Target, a RusA family crossover junction endodeoxyribonuclease from Allisonella: MEEVHFIIPGRPVGKGRPRFTKNGHCWTPDRTVAYEREIKLAYWEDYGRRKFSSDKALAVTIVLYYVRPKSMTKAKRLLAQRGILRPIVKPDVDNVVKAILDALNGVAFEDDRQIVQVECEKWYDITEENEGFAYVTIKGWDYNIEETDNG

Starting design, a 66-residue minibinder: MTKKDVRRVVAYIDILNKQFGGRNVVQELPVDELAEPILAHREAEGHPLDTEEAIRQLKELLRSLR

Here is the predicted structure of the unmutated complex.
């Protein structure tokens, strides 16, 4: 397995900060749990049980597609399509990256320490449905070390 | 093409445009070249698309993006 690409449907959701009850208990918000489940299901749908082995270095690219506001004019939609007009709204890029990588840990790869590069961008969703989504690419490589041949 | 296919096309185009310094590769590449990654991806998933129908739907999508 050298490369995977998949779509996570739905609005991007960020990894929330832990919340505390009056008794000091920590819990993860339901939105984050649901999104992490969607991420796993999206990956399993395309790749099943396939996983990068622990000896692979991984580069992750994420493009986040945010729902357009209903008030967006046709002129602004063209700018959004070209990636000139970008969403300056929550959830924050770093929080969404965290949610995606946490959900994929032990699913797409053995351990997130394998990840040596992450790129992420916010775009507006320009599709007719305008439901939001994320596109994830993971590229793996091994160092071609001559262990058994002169290759 | 499904909603998933459309989203893959959108993301593929955006990544290509970024790699080419923000040039609009949609206007510079033949539609059949833009369709090839989708057809290959669907074949690899075991859910192949009909080539002529995929090209037709991709033309419609590209027109709506302009």
């Amino acid at each position: 397995m050298e490369e995977v690409h998949f779509i996570i449907p739905g609005r991007p959701v960020g990894k929330g900060r832990p919340r505390f009850t009056k008794n000091g208990h920590c819990w993860t918000p339901d939105r984050t749990v649901a999104y992490e489940r969607e991420i796993k299901l999206a990956y399993w749908e395309d790749y099943g049980r396939r996983k990068f082995s622990s000896d692979k270095a991984l580069a992750v690219t994420i493009v986040l597609y945010y729902v357009r506001p209903k008030s967006m004019t046709k002129a602004k939609r063209l700018l959004a399509q070209r990636g000139i007009l970008r969403p300056i709204v929550k959830p924050d890029v770093d929080n969404v990256v965290k949610a995606i990588l946490d959900a994929l840990n032990g699913v797409a790869f053995e351990d997130d320490r394998q990840i040596v590069q992450v790129e992420c961008e916010k775009w507006y969703d320009i599709t007719e449905e305008n439901e939001g989504f994320a596109y994830v690419t993971i590229k793996g490589w091994d160092y071609n070390i001559e262990e058994t041949d002169n290759g | 093409m499904t909603k998933k296919d459309v989203r893959r096309v959108v993301a593929y185009i955006d990544i290509l445009n970024k790699q080419f310094g923000g040039r609009n590769v949609v206007q510079e590449l033949p539609v059949d070249e833009l369709a090839e990654p989708i057809l290959a991806h669907r074949e690899a998933e075991g859910h192949p698309l009909d080539t002529e129908e995929a090209i037709r739907q991709l033309k419609e999508l590209l027109r709506s993006l302009r």

The site on the target centers on strands bearing Ile7, Tyr65, Trp123, Phe133 and Tyr135, with Ile126 in an adjoining loop. Around these nonpolar and aromatic residues lie the acidic Glu45, Asp46, Glu121, Glu129 and Glu131. The binder meets this surface mainly with its first helix.

All structures and outcomes here are computed predictions, and none comes from an assay. Each candidate makes one or two swaps in the template, the best design so far, and replaces it only if favored.

## Candidate 1

Q: What do R7D and R8A do in the binder's first helix?

A: They are predicted to destabilize the complex greatly. In the template, Arg7 lies against the target's Ile7 and Phe133 and pairs with its Glu131, while Arg8 touches target Ile7 and pairs with Asp46. The candidate has no reliable pose. Trading positive charge for negative near acidic residues is a likely cause, though neither swap can be singled out.

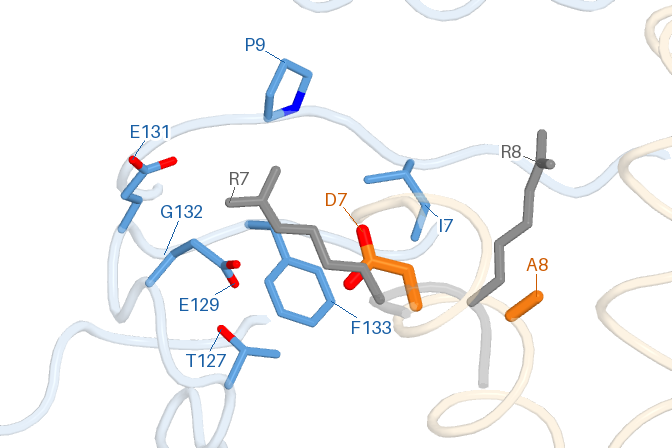
R7D and R8A on the template's pose near target Ile7, Glu131 and Phe133, with old side chains gray, new ones orange and target residues blue. Here and below, any dashes link polar atoms that lie close in one sampled model; only those that persist from model to model count as bonds in the text.

## Candidate 2

Q: How does V10F, also in the first helix, fare?

A: The calculation is indifferent. Binder Val10 rests on the target's Tyr65 and Ile126, whereas the larger Phe10 rests on Ile126 and Thr127. Binder Leu65 also loses a backbone hydrogen bond to target Gln81 and gains contact with Leu78. These exchanges seem to balance.

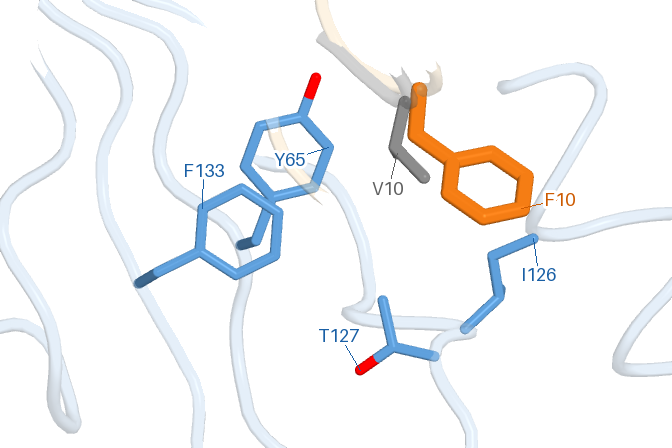
V10F with target Tyr65, Ile126 and Thr127.

## Candidate 3

Q: Does I15L change the first helix's fit?

A: Predicted stability stays about level. Binder Leu15 keeps the contact Ile15 makes with target Tyr135 and also reaches Val63. Either branched nonpolar side chain appears to suit this spot.

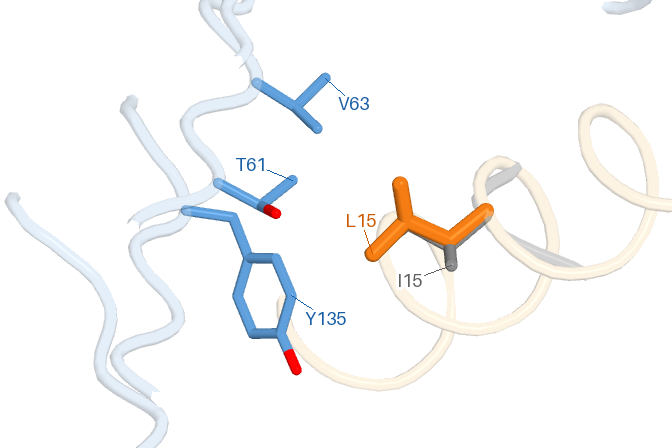
I15L with target Val63 and Tyr135.

## Candidate 4

Q: What follows from R7E together with R66I at the binder's C-terminus?

A: The pair is strongly disfavored by the calculation, and no dependable pose emerges. Binder Arg66 only grazes the target's Leu78 and Gln81, so suspicion falls on position 7, where glutamate would put a negative charge near target Glu131.

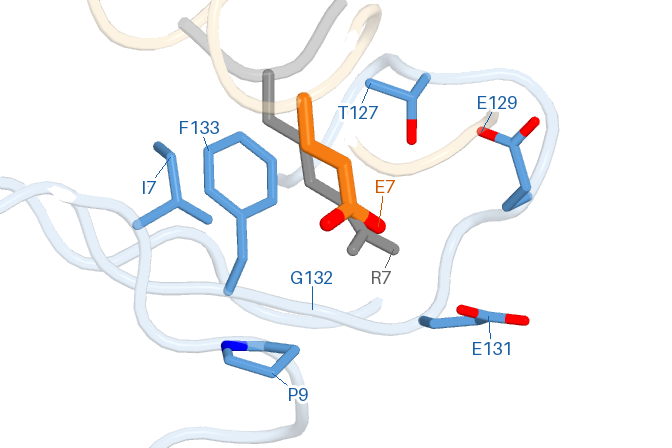
R7E on the template's pose, with target Ile7, Glu131 and Phe133.

## Candidate 5

Q: What about R7L alone?

A: It is predicted to destabilize the complex, and the pose is uncertain. Leucine could offer nonpolar surface to the target's Ile7 and Phe133, but cannot form a salt bridge with its Glu131. This suggests that binder Arg7 supplies more than packing.

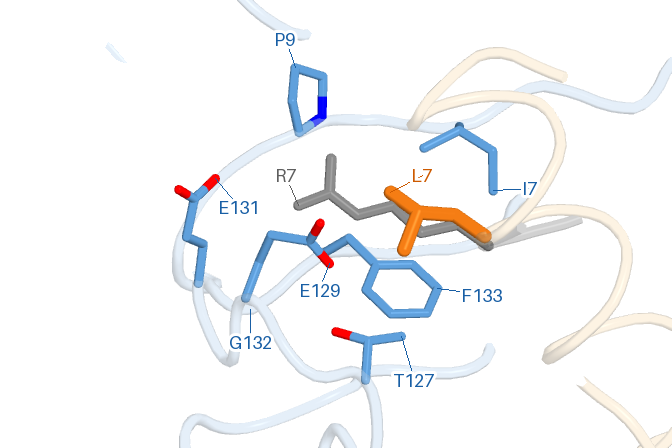
R7L with target Ile7, Glu131 and Phe133.

## Candidate 6

Q: How does exchanging basic residues in the first helix, K4R with R7K, turn out?

A: The calculation disfavors it and settles on no clear pose. In the template, Lys4 touches the target's Ile7 and forms salt bridges with its Glu45 and Asp46. Both swaps preserve charge, so reach or shape presumably matters at one position or both.

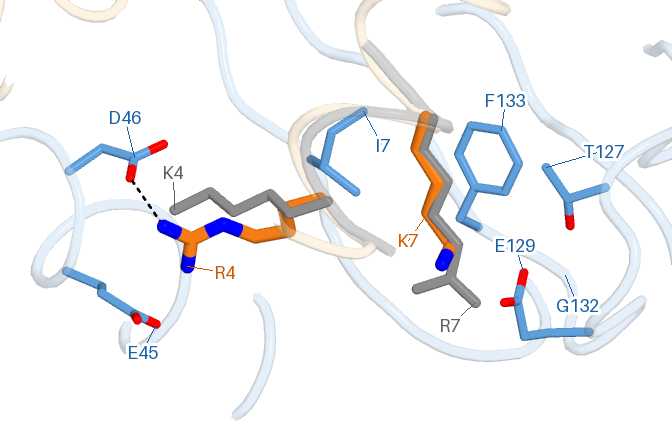
K4R and R7K with target Ile7, Glu45, Asp46 and Phe133.

## Candidate 7

Q: What comes of D14Y in the first helix with L65N in the third?

A: The prediction hardly moves. Binder Asp14 hydrogen-bonds to target Tyr65 and touches Trp123. Tyr14 stays against Trp123, reaches Val63 and hydrogen-bonds to Glu121 instead. Binder Asn65 bonds to the backbone of target Ile126, replacing Leu65's backbone bond to Gln81. The contacts are rearranged without net benefit.

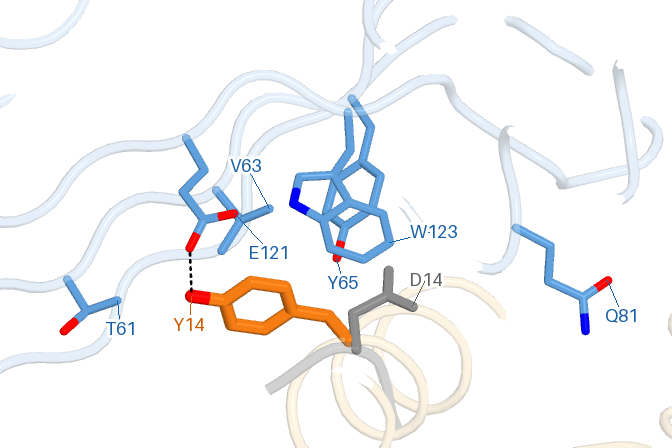
D14Y with target Val63, Tyr65, Glu121 and Trp123.

## Candidate 8

Q: What happens with I15Y and K18E in the first helix?

A: A large destabilization is predicted, with no trustworthy pose. Binder Lys18 pairs with the target's Glu119 and Glu121, which would probably repel a glutamate. The bulkier Tyr15 may also crowd target Tyr135, and the two effects cannot be separated.

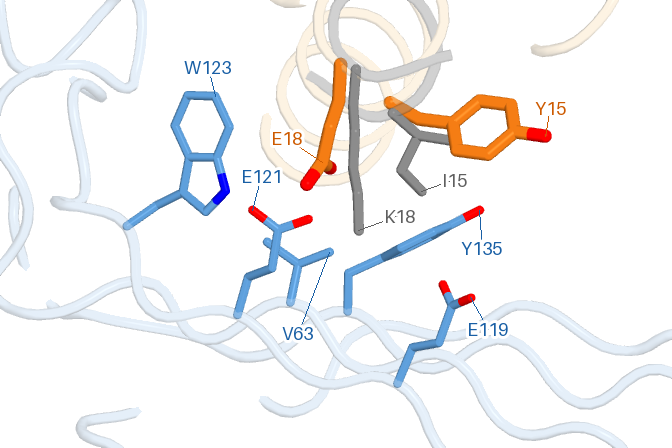
I15Y and K18E on the template's pose, with target Glu119, Glu121 and Tyr135.

## Candidate 9

Q: What is the effect of V10A?

A: It is disfavored by the calculation, which cannot place the binder with confidence. Alanine probably falls short of the target's Tyr65 and Ile126. Since phenylalanine is tolerated, binder position 10 seems to need some nonpolar bulk more than an exact shape.

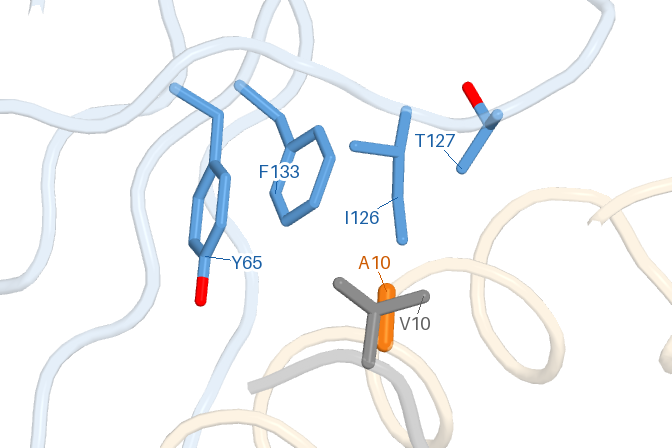
V10A with target Tyr65 and Ile126.

## Candidate 10

Q: How does D14N compare with the template?

A: It is predicted to stabilize the complex greatly and becomes the template. Like aspartate, binder Asn14 hydrogen-bonds to target Tyr65 and touches Trp123. Elsewhere, binder Gly22 and Asn24 engage target Arg82, and binder Glu45 bonds to target His5 and no longer sits near Asp46, although binder Ile15 and Lys18 lose some packing.

A neutral amide plausibly suits this aromatic patch on an acidic surface better than a carboxylate. Tyrosine is also neutral and brought no gain alongside L65N, so compact size may matter too.

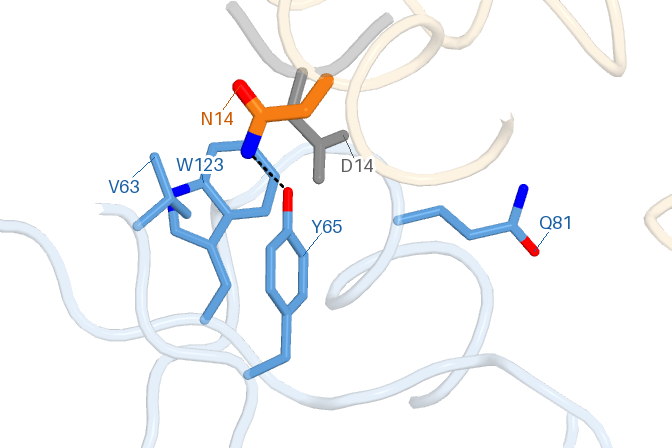
D14N with target Val63, Tyr65 and Trp123.

## Candidate 11

Q: What does E28D do in a binder loop?

A: The calculation strongly disfavors it. Neither side chain has a lasting contact with the target. However, binder Glu45 loses its hydrogen bonds to target His5 and Tyr135 and returns to the like-charged Asp46. The effect may be indirect, and local contacts do not explain it.

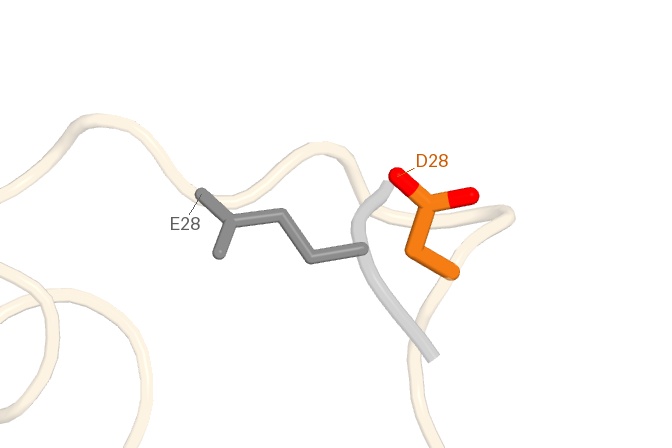
E28D, with the template laid onto the candidate's pose and no target residue close enough to draw.

## Candidate 12

Q: What of H41M in the second helix with A54E in the third?

A: Together they are predicted to stabilize the complex, and both enter the template. Neither position touches the target steadily before or after, and binder Leu65 loses a backbone hydrogen bond to target Arg77. The contacts leave this gain unexplained.

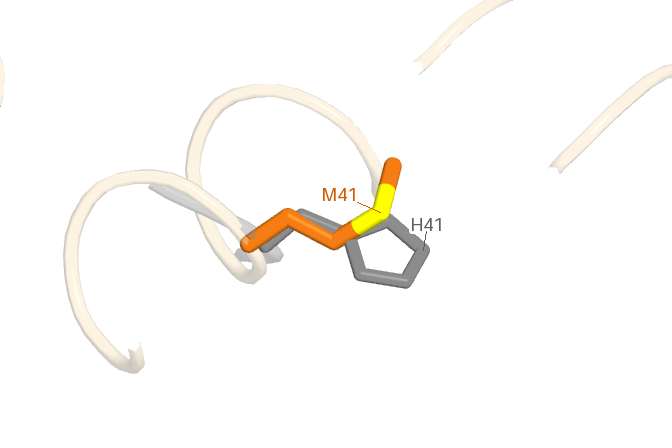
H41M, with no target residue close enough to draw.

## Candidate 13

Q: How do K4N and A11L fare in the first helix?

A: They are heavily disfavored by the calculation. Binder Asn4 still touches the target's Ile7 but lacks lysine's salt bridges to target Glu45 and Asp46. Binder Leu11 meets target Tyr135 as alanine does, while binder Val10 loses contact with Phe133. Lost charge pairing, added bulk or both may be responsible.

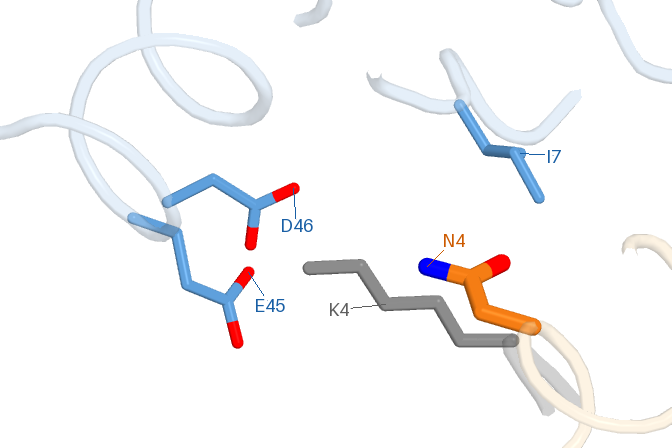
K4N with target Ile7, Glu45 and Asp46.

## Candidate 14

Q: And A11E with K18I?

A: These are predicted to destabilize the complex severely. Binder Glu11 keeps contact with target Tyr135 and adds a hydrogen bond to Tyr65, but Ile18 gives up lysine's salt bridge with target Glu121. Binder Lys4 also slips off target Ile7. The new bond seems a poor trade for making the helix more negative against an acidic surface.

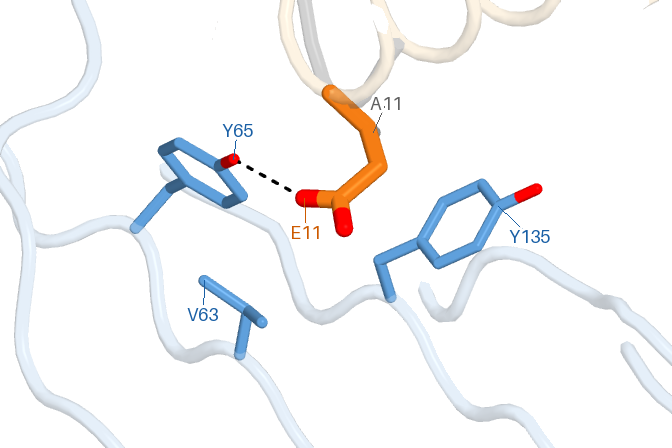
A11E with target Val63, Tyr65 and Tyr135.

## Candidate 15

Q: What does E45P do in the binder's second helix?

A: The calculation disfavors it. Binder Glu45 hydrogen-bonds to the target's His5 and Tyr135, whereas Pro45 simply rests on target Tyr47. Proline's side chain cannot make those bonds and may also distort the helix.

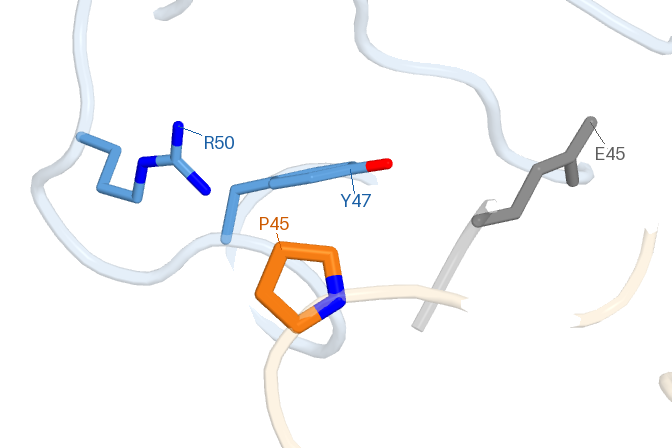
E45P, with the template laid onto the candidate's pose, near target Tyr47 and Arg50.

## Candidate 16

Q: What does E28D do now that the template carries H41M and A54E?

A: Predicted stability is essentially unchanged. Binder position 28 again stays clear of the target. The earlier penalty may depend on the surrounding sequence or reflect variability in the prediction, so it makes a doubtful rule.

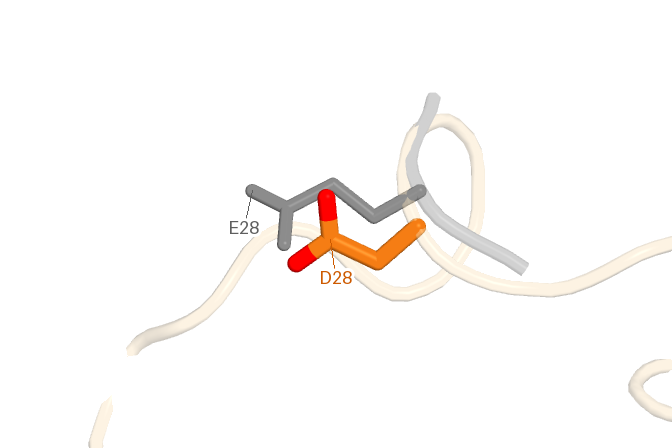
E28D, with no target residue close enough to draw.

## Candidate 17

Q: How do P37R and R42N, both in the second helix, turn out?

A: The pair is favored by the calculation and is carried into the template. Neither position makes steady contact with the target. Binder Arg8 even loses its salt bridge to target Asp46, Asn14 its hydrogen bond to target Tyr65, and Asn24 its contact with target Arg82. Removing a proline might steady the helix, but the contacts offer no explanation.

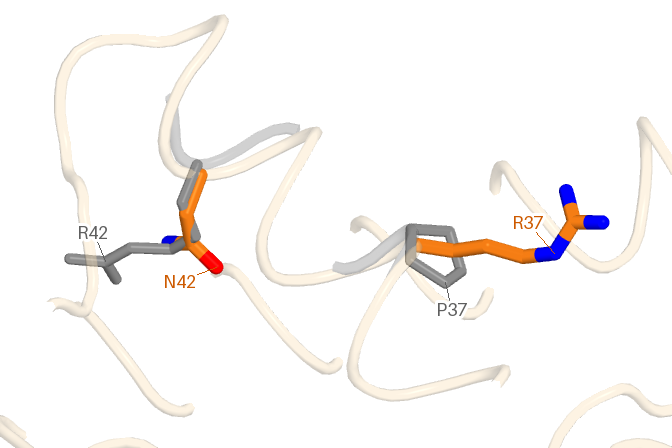
P37R and R42N, with no target residue close enough to draw.

## Candidate 18

Q: What results from K4F with R8K?

A: The swaps are predicted to destabilize the complex sharply. Binder Lys8 touches target Ile7 as arginine does, but Phe4 loses lysine's hold on the target's Ile7, Glu45 and Asp46. Binder Lys3 and Arg7 also let go of target Glu131. Hydrogen bonds gained with target Tyr65 and Gln81 apparently cannot offset the lost salt bridges.

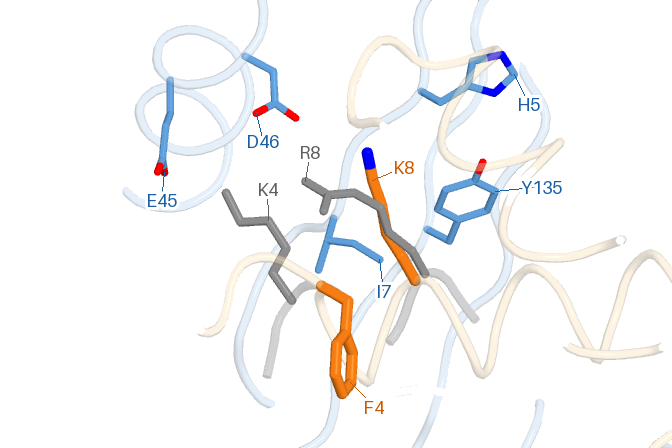
K4F and R8K with target Ile7, Glu45 and Asp46.

## Candidate 19

Q: Does R66K at the C-terminus matter?

A: The calculation shows no real preference. Either side chain only brushes target Gln81, so there is probably little to gain or lose.

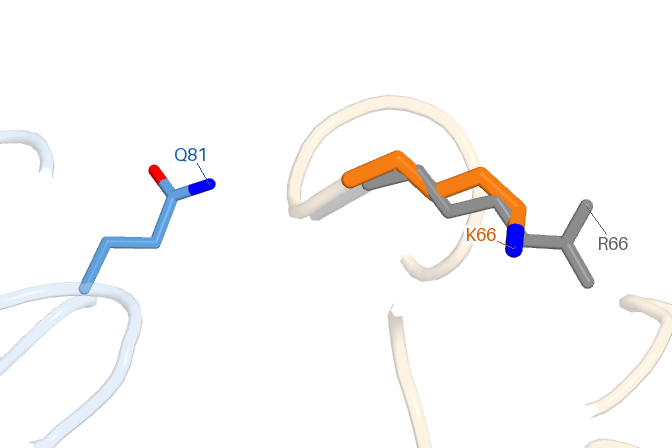
R66K with target Gln81.

## The final design

The best design overall is candidate 17, which carries D14N, P37R, H41M, R42N and A54E. It is strongly favored over the start, and its interface is predicted with confidence.

Final sequence: MTKKDVRRVVAYINILNKQFGGRNVVQELPVDELAERILAMNEAEGHPLDTEEEIRQLKELLRSLR

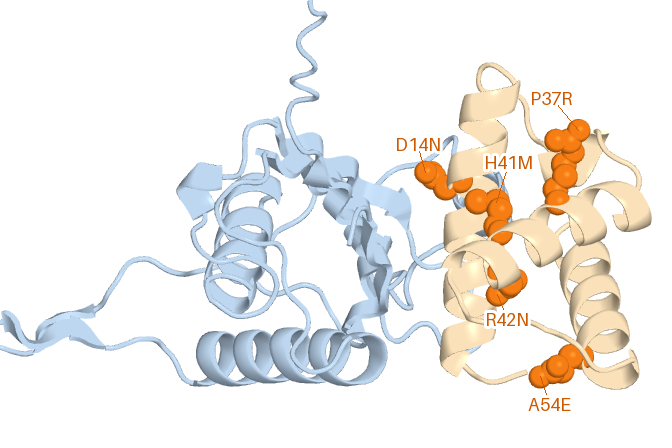
The whole final complex, with the target pale blue, the binder pale orange and side chains that differ from the start as orange spheres.

## What the target wants

The predictions favor a helix that lays nonpolar side chains on the target's aromatic patch and positive ones at its acidic rim. Binder Arg7 does both jobs, covering target Ile7 and Phe133 while pairing with Glu131. Binder Lys3 also pairs with Glu131, Lys4 with target Glu45 and Asp46, and Lys18 with target Glu121. Every candidate that replaces Lys4, Arg7 or Lys18 is disfavored, though only Arg7 is swapped alone.

In the middle of the helix, binder position 10 appears to need a nonpolar side chain larger than alanine, against target Tyr65 and Ile126. Position 14 does best with a compact, neutral asparagine beside target Trp123. Facing target Tyr135, isoleucine or leucine serves at position 15, and alanine is the safest choice at 11. From the second helix, binder Glu45 adds contacts with target His5 and Tyr135.

The predictions argue against acidic residues on the first helix's binding face, loss of its salt bridges, alanine at position 10 and proline at 45. They also favor some paired swaps away from the interface, for reasons the contacts do not reveal.